Q: What surface of the target does this nanobody cover?

The target, a restriction endonuclease type IV Mrr domain-containing protein, is: MDWKEFENLIAKIFELNDFKVEKKVIFKDGKRHEIDLVATRFDKIFCVDCKYWGMGRYKKTSLKKAAEKQVERCLKLKEVRKLKQPVYSVIVTLHEEDLIFYGKTVFVPLSKLNSFLNEFEMYEVEPV

The starting nanobody is: EVQLVESGGGLVQAGGSLRLSCVASGISIRGSVLAWYRQPPGNERDWVATIVDDLTIYADSVKGRFTVSRDNAKNTLYLQMNSLEPEDTATYYCWDLINRIWGQGTLVTVSS

The two are predicted to dock like this:
Amino acid sequence: MDWKEFENLIAKIFELNDFKVEKKVIFKDGKRHEIDLVATRFDKIFCVDCKYWGMGRYKKTSLKKAAEKQVERCLKLKEVRKLKQPVYSVIVTLHEEDLIFYGKTVFVPLSKLNSFLNEFEMYEVEPV
Amino acid sequence: EVQLVESGGGLVQAGGSLRLSCVASGISIRGSVLAWYRQPPGNERDWVATIVDDLTIYADSVKGRFTVSRDNAKNTLYLQMNSLEPEDTATYYCWDLINRIWGQGTLVTVSS
């Protein structure tokens, strides 16, 4: 399975949870920004980064940088589009076994993404 | 060492049914993302179905006819194939997306 198939599977999982999914969202705020997926439903919006490569290869510093960058992307999208719904920062990972919370970003293993979405309110995740 | 072993292939008449098994070792299928692919004779490998978390997702060509399930106690993935058509003739492969491991395949032949 290649990167495109990984991204398509994530998009499909969001669609099955009643989200409308935009792929490769490009927008400008002085600089060009790109978000892998933006999943929109009446009550919430997810900005999603898709990490096909294993996070286990990367050190703790790499998790921090990825989480902070995703929050930045979410904030800029919210600002540019004047979004009213809560916007959440998510990174979907391939190799992790468990959820990882870092600041306002949740790292969600692909193998737990559907359960995460169904049980989302349980986790008390903060919007950006 | 991670290993996937498919079995259950064979010759079946059109309209018939067949169940394929994929036994995993070296990993637990419970937390895995597993898929079935097939390679028709002389063609490229095509995606058939994926099981991820509590979801099963199917290619349009097999939706409603094929069912994927897993038995965590036996560490085995199943593909139940019903209403088989000659176009379903292929070698069927089990794929572990996380470890990037293929099985060796099992041949299914559907005759008219």

A: It covers a largely hydrophobic helical patch, including L9, I13, L16 and L110, and loop residues such as M1, Y52 and L94. All structures and binding changes here come from a computational model that scores predicted interfaces, not from measurement. Numbering is sequential along each chain, not an antibody scheme.

Q: What about D53N with L55S, in CDR2?

A: Binder D53 touches target S111 and K112 and hydrogen-bonds to N114 and S115, while L55 rests against I13, L16 and N114. The candidate scores far below the start. No reliable pose emerges, though serine plausibly leaves hydrophobic surface uncovered.

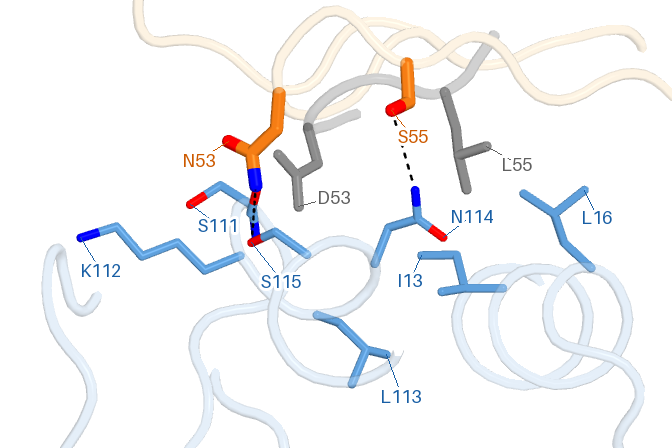
D53N and L55S near target I13, L16 and N114, with old side chains gray, new ones orange and target residues blue. In every panel, a dashed line is a polar contact in that particular model; only those that persist from model to model count as bonds in the text.

Q: And D53I with L97P?

A: D53 makes those hydrogen bonds, and L97 in CDR3 touches target M1 and L94. This also scores far below the start, without a dependable pose. Isoleucine's side chain cannot hydrogen-bond, and proline may distort the loop.

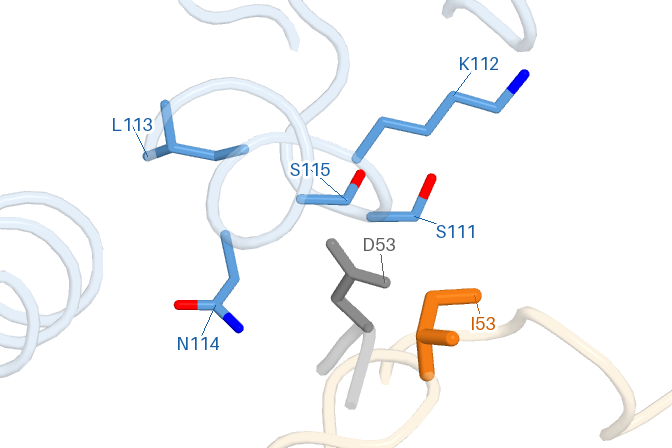
D53I beside target S111, N114 and S115.

Q: What do V52L and I98W do?

A: Binder V52 meets target I13 and L110; I98 meets L94 and H95. The pair scores far below the start. Its placement is uncertain, but either larger residue might crowd the interface.

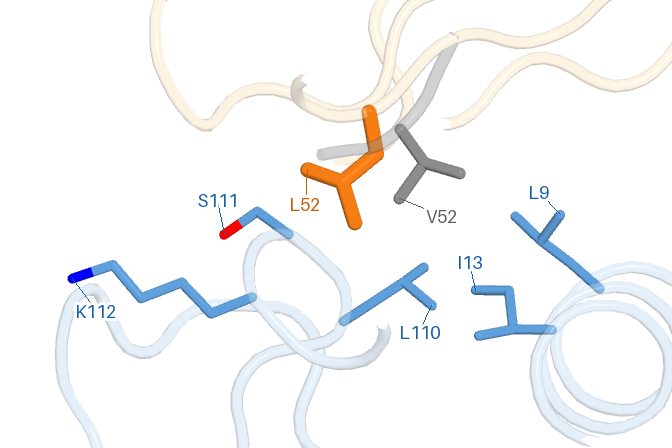
V52L laid onto the earlier pose, near target I13 and L110.

Q: And V52I alone, at that same I13 and L110 contact?

A: It scores far below the start, with no trustworthy pose. In this background, there may be little room for an extra carbon.

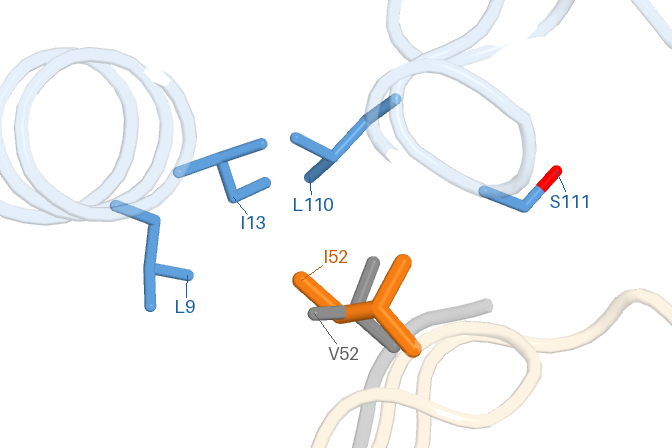
V52I near target L9, I13 and L110.

Q: What about L97W, replacing the leucine against target M1 and L94?

A: This candidate scores far above the start and becomes the incumbent. W97 spans target M1, E5, F6, L9 and Y52, suggesting that its broad ring fills space leucine cannot. Binder Y37 gains contact with M1 and a hydrogen bond to E5, although D53 loosens its hold.

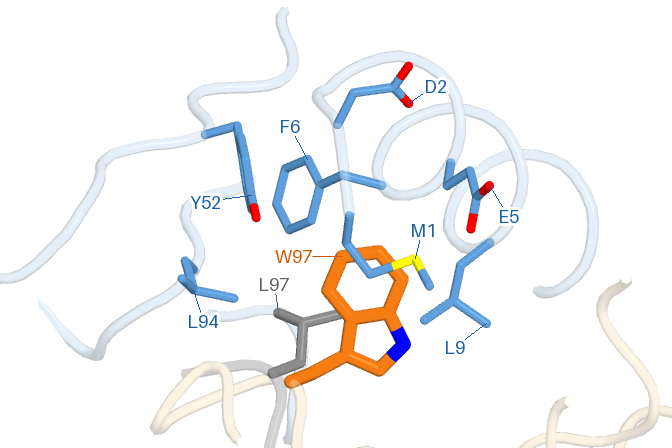
L97W among target M1, E5, F6, L9 and Y52.

Q: How do W97F and I98N fare?

A: W97 holds that patch, while I98 now only grazes target L94 and H95. The result scores below the incumbent. F97 reaches just L9 and N98 stays peripheral, so the smaller ring is the likelier cause.

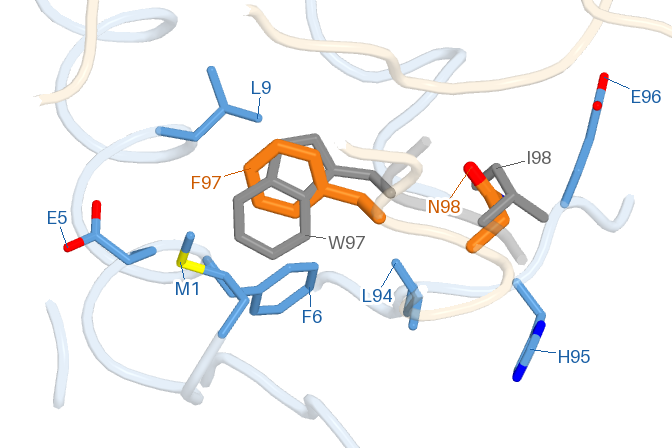
W97F and I98N near target L9, L94 and H95.

Q: And D53N with W97D?

A: D53 now merely brushes target S111 and S115; W97 covers the patch around F6. The candidate scores far below the incumbent. It docks differently, with D97 salt-bridging target K51 and N53 bonding to R57's backbone. A charge probably suits the original hydrophobic site poorly.

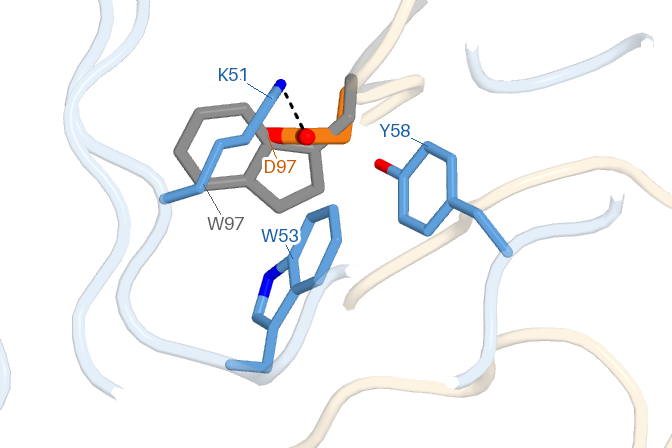
W97D near target K51, with the old binder laid onto the new pose.

Q: What happens with W95M and W97G?

A: Both CDR3 tryptophans touch target M1, with W97 extending across to L9. Replacing them scores far below the incumbent and leaves no clear pose. Glycine presumably empties the space the ring fills, though W95M may contribute.

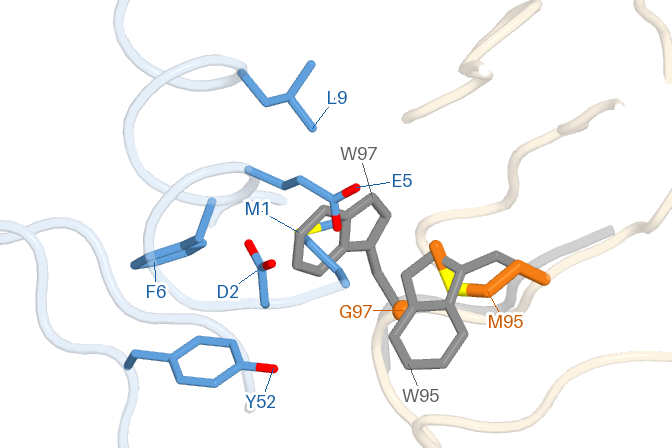
W95M and W97G near target M1, E5 and F6.

Q: What about S32D with V52I?

A: S32 in CDR1 has no stable target contact, and V52 now leans on target S111. Scoring above the incumbent, this candidate replaces it. I52 still meets S111, D32 finds no steady partner, and binder L55 loses I13, so contacts do not explain the gain. Either D32 or the W97 background may make isoleucine acceptable now.

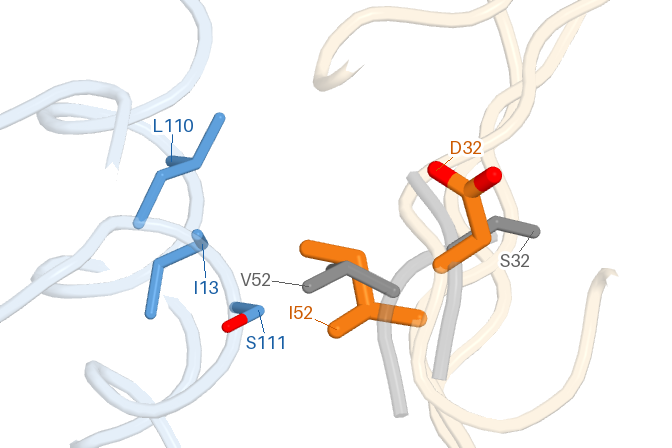
S32D and V52I, with target I13, L110 and S111.

Q: And T50L with W95R?

A: T50 in CDR2 sits against target L9, and W95 against M1. Together the mutations score far below the incumbent. L50 keeps L9 and R95 forms salt bridges with target D2 and E5, but binder positions 37, 95 and 97 all lose M1. The charge pairs may not repay uncovering that methionine, and L50's bulk could also matter.

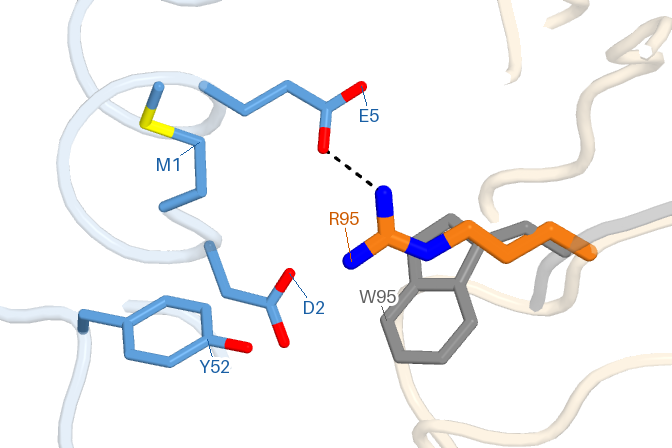
W95R near target M1, D2 and E5.

Q: How about V33I with D53N?

A: V33 in CDR1 contacts target L110 and S111, and D53 skims S111. This scores above the incumbent, and both mutations carry forward. I33 keeps its partners, N53 hydrogen-bonds to S111's backbone, binder I57 reaches I13, and binder D60 salt-bridges K12. The fit seems closer, but neither mutation can take sole credit.

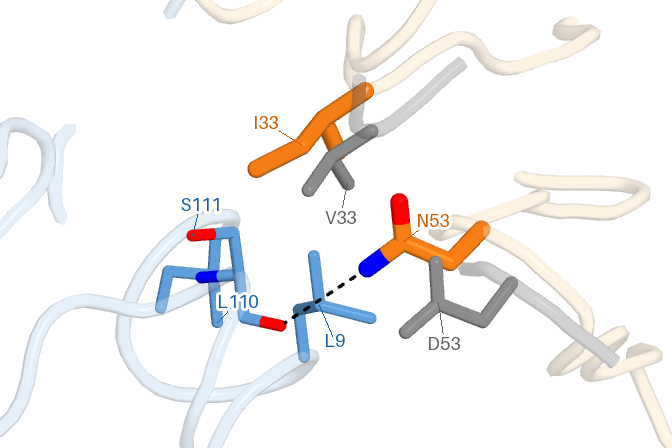
V33I and D53N beside target L110 and S111.

Q: What do L55I and Y58F do?

A: In CDR2, L55 lies against target N114 and Y58 grazes K12. The candidate scores below the incumbent. I55 retains N114, F58 has no steady partner, and binder I52 gains L9 and I13. These contacts offer no clear explanation.

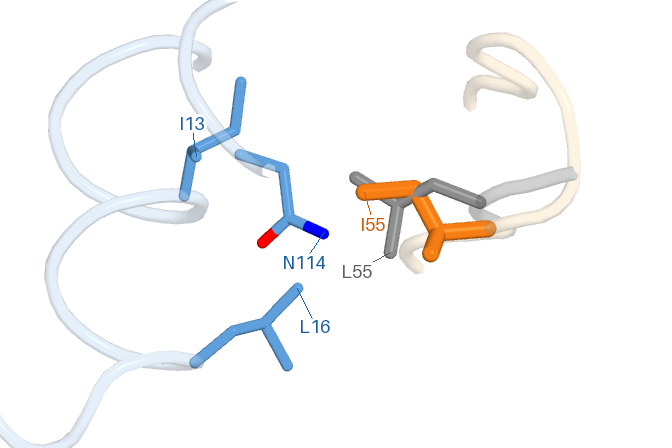
L55I near target I13, L16 and N114.

Q: And T50F with R100K?

A: T50 touches target L9. R100 in CDR3 lies along target Y52 and M55, hydrogen-bonding to the backbones of Y52 and G54. The pair scores far below the incumbent. F50 keeps L9, K100 keeps only its Y52 packing, and the binder's I57 contact with I13 and D60 salt bridge disappear. Perhaps the bulky F50 pushes the binder off that helix.

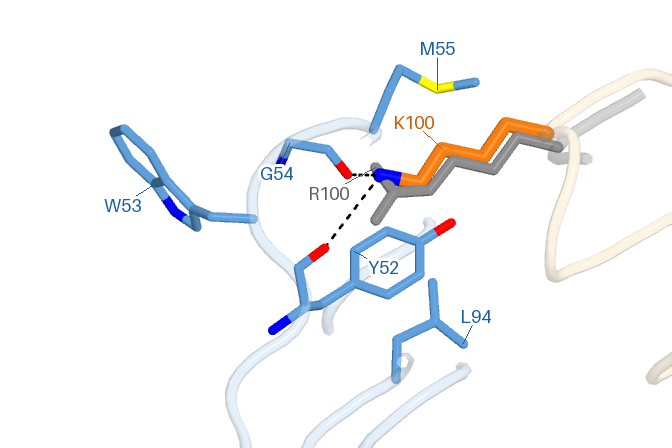
R100K near target Y52, G54 and M55.

Q: What about L55T and W95F, where the old residues meet target N114 and M1, respectively?

A: That scores far below the incumbent. T55 hydrogen-bonds to N114 and F95 still touches M1, so the partners are unchanged. The smaller side chains may bury less hydrophobic surface.

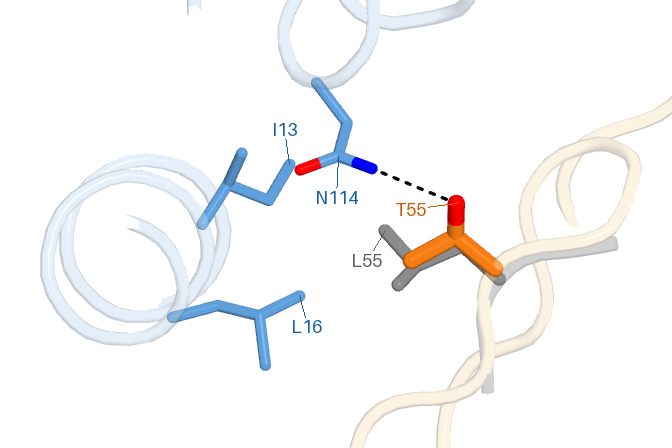
L55T beside target I13, L16 and N114.

Q: And I33Y with R100N?

A: I33 nestles against target L110 and S111, while R100 engages the Y52 to M55 loop. The candidate scores far below the incumbent and cannot be placed reliably. Tyrosine may be too large here, though its effect is not isolated.

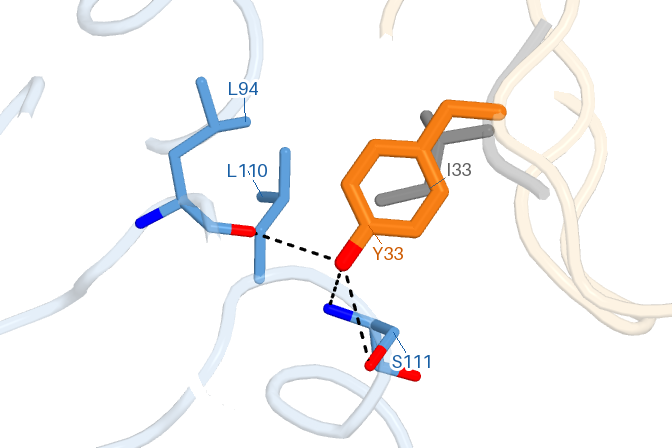
I33Y near target L94, L110 and S111.

Q: What does R100E do alone, reversing the charge against that same loop?

A: It scores about level with the incumbent, which stays. E100 hydrogen-bonds to target Y52 and gives up arginine's other contacts. Those contacts therefore seem dispensable, pointing to T50F and I33Y as the likelier problems in their pairs.

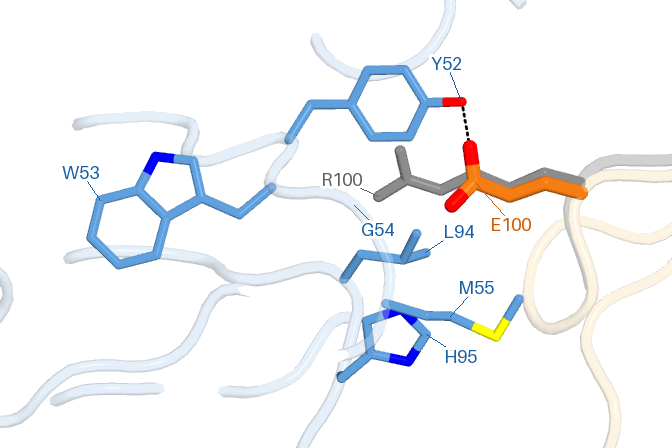
R100E near target Y52, G54 and M55.

Q: Which design is best overall?

A: The one carrying S32D, V33I, V52I, D53N and L97W, which scores far above the start and has a confidently predicted interface: EVQLVESGGGLVQAGGSLRLSCVASGISIRGDILAWYRQPPGNERDWVATIINDLTIYADSVKGRFTVSRDNAKNTLYLQMNSLEPEDTATYYCWDWINRIWGQGTLVTVSS

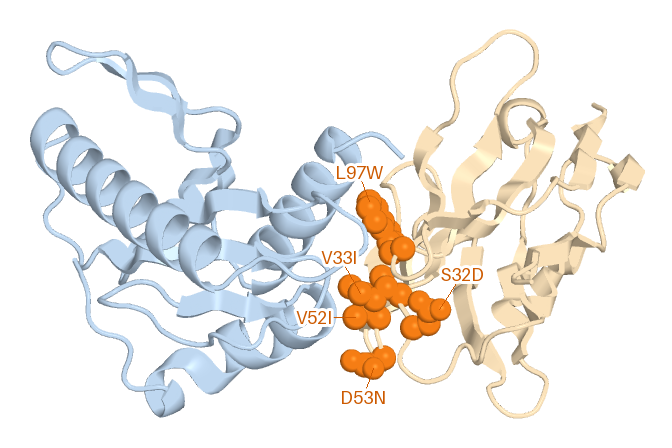
The final complex, with the target pale blue, the binder pale orange and the mutated side chains as orange spheres.

Q: What does this target want from a binder?

A: Most clearly, the predictions favor tryptophan at binder position 97, covering target M1, F6, L9 and Y52, with binder W95 and Y37 also around M1. Along the helices, they favor medium-sized aliphatic residues at binder positions 33, 52, 55 and 57, although I52 depends on context. Binder N53 and D60 add polar links to target S111 and K12, while position 100 accepts arginine or glutamate.

They disfavor candidates that shrink or charge the tryptophans at 95 and 97, enlarge T50, put tyrosine at 33 or replace L55. Those warnings come from paired mutations, so each remains an inference.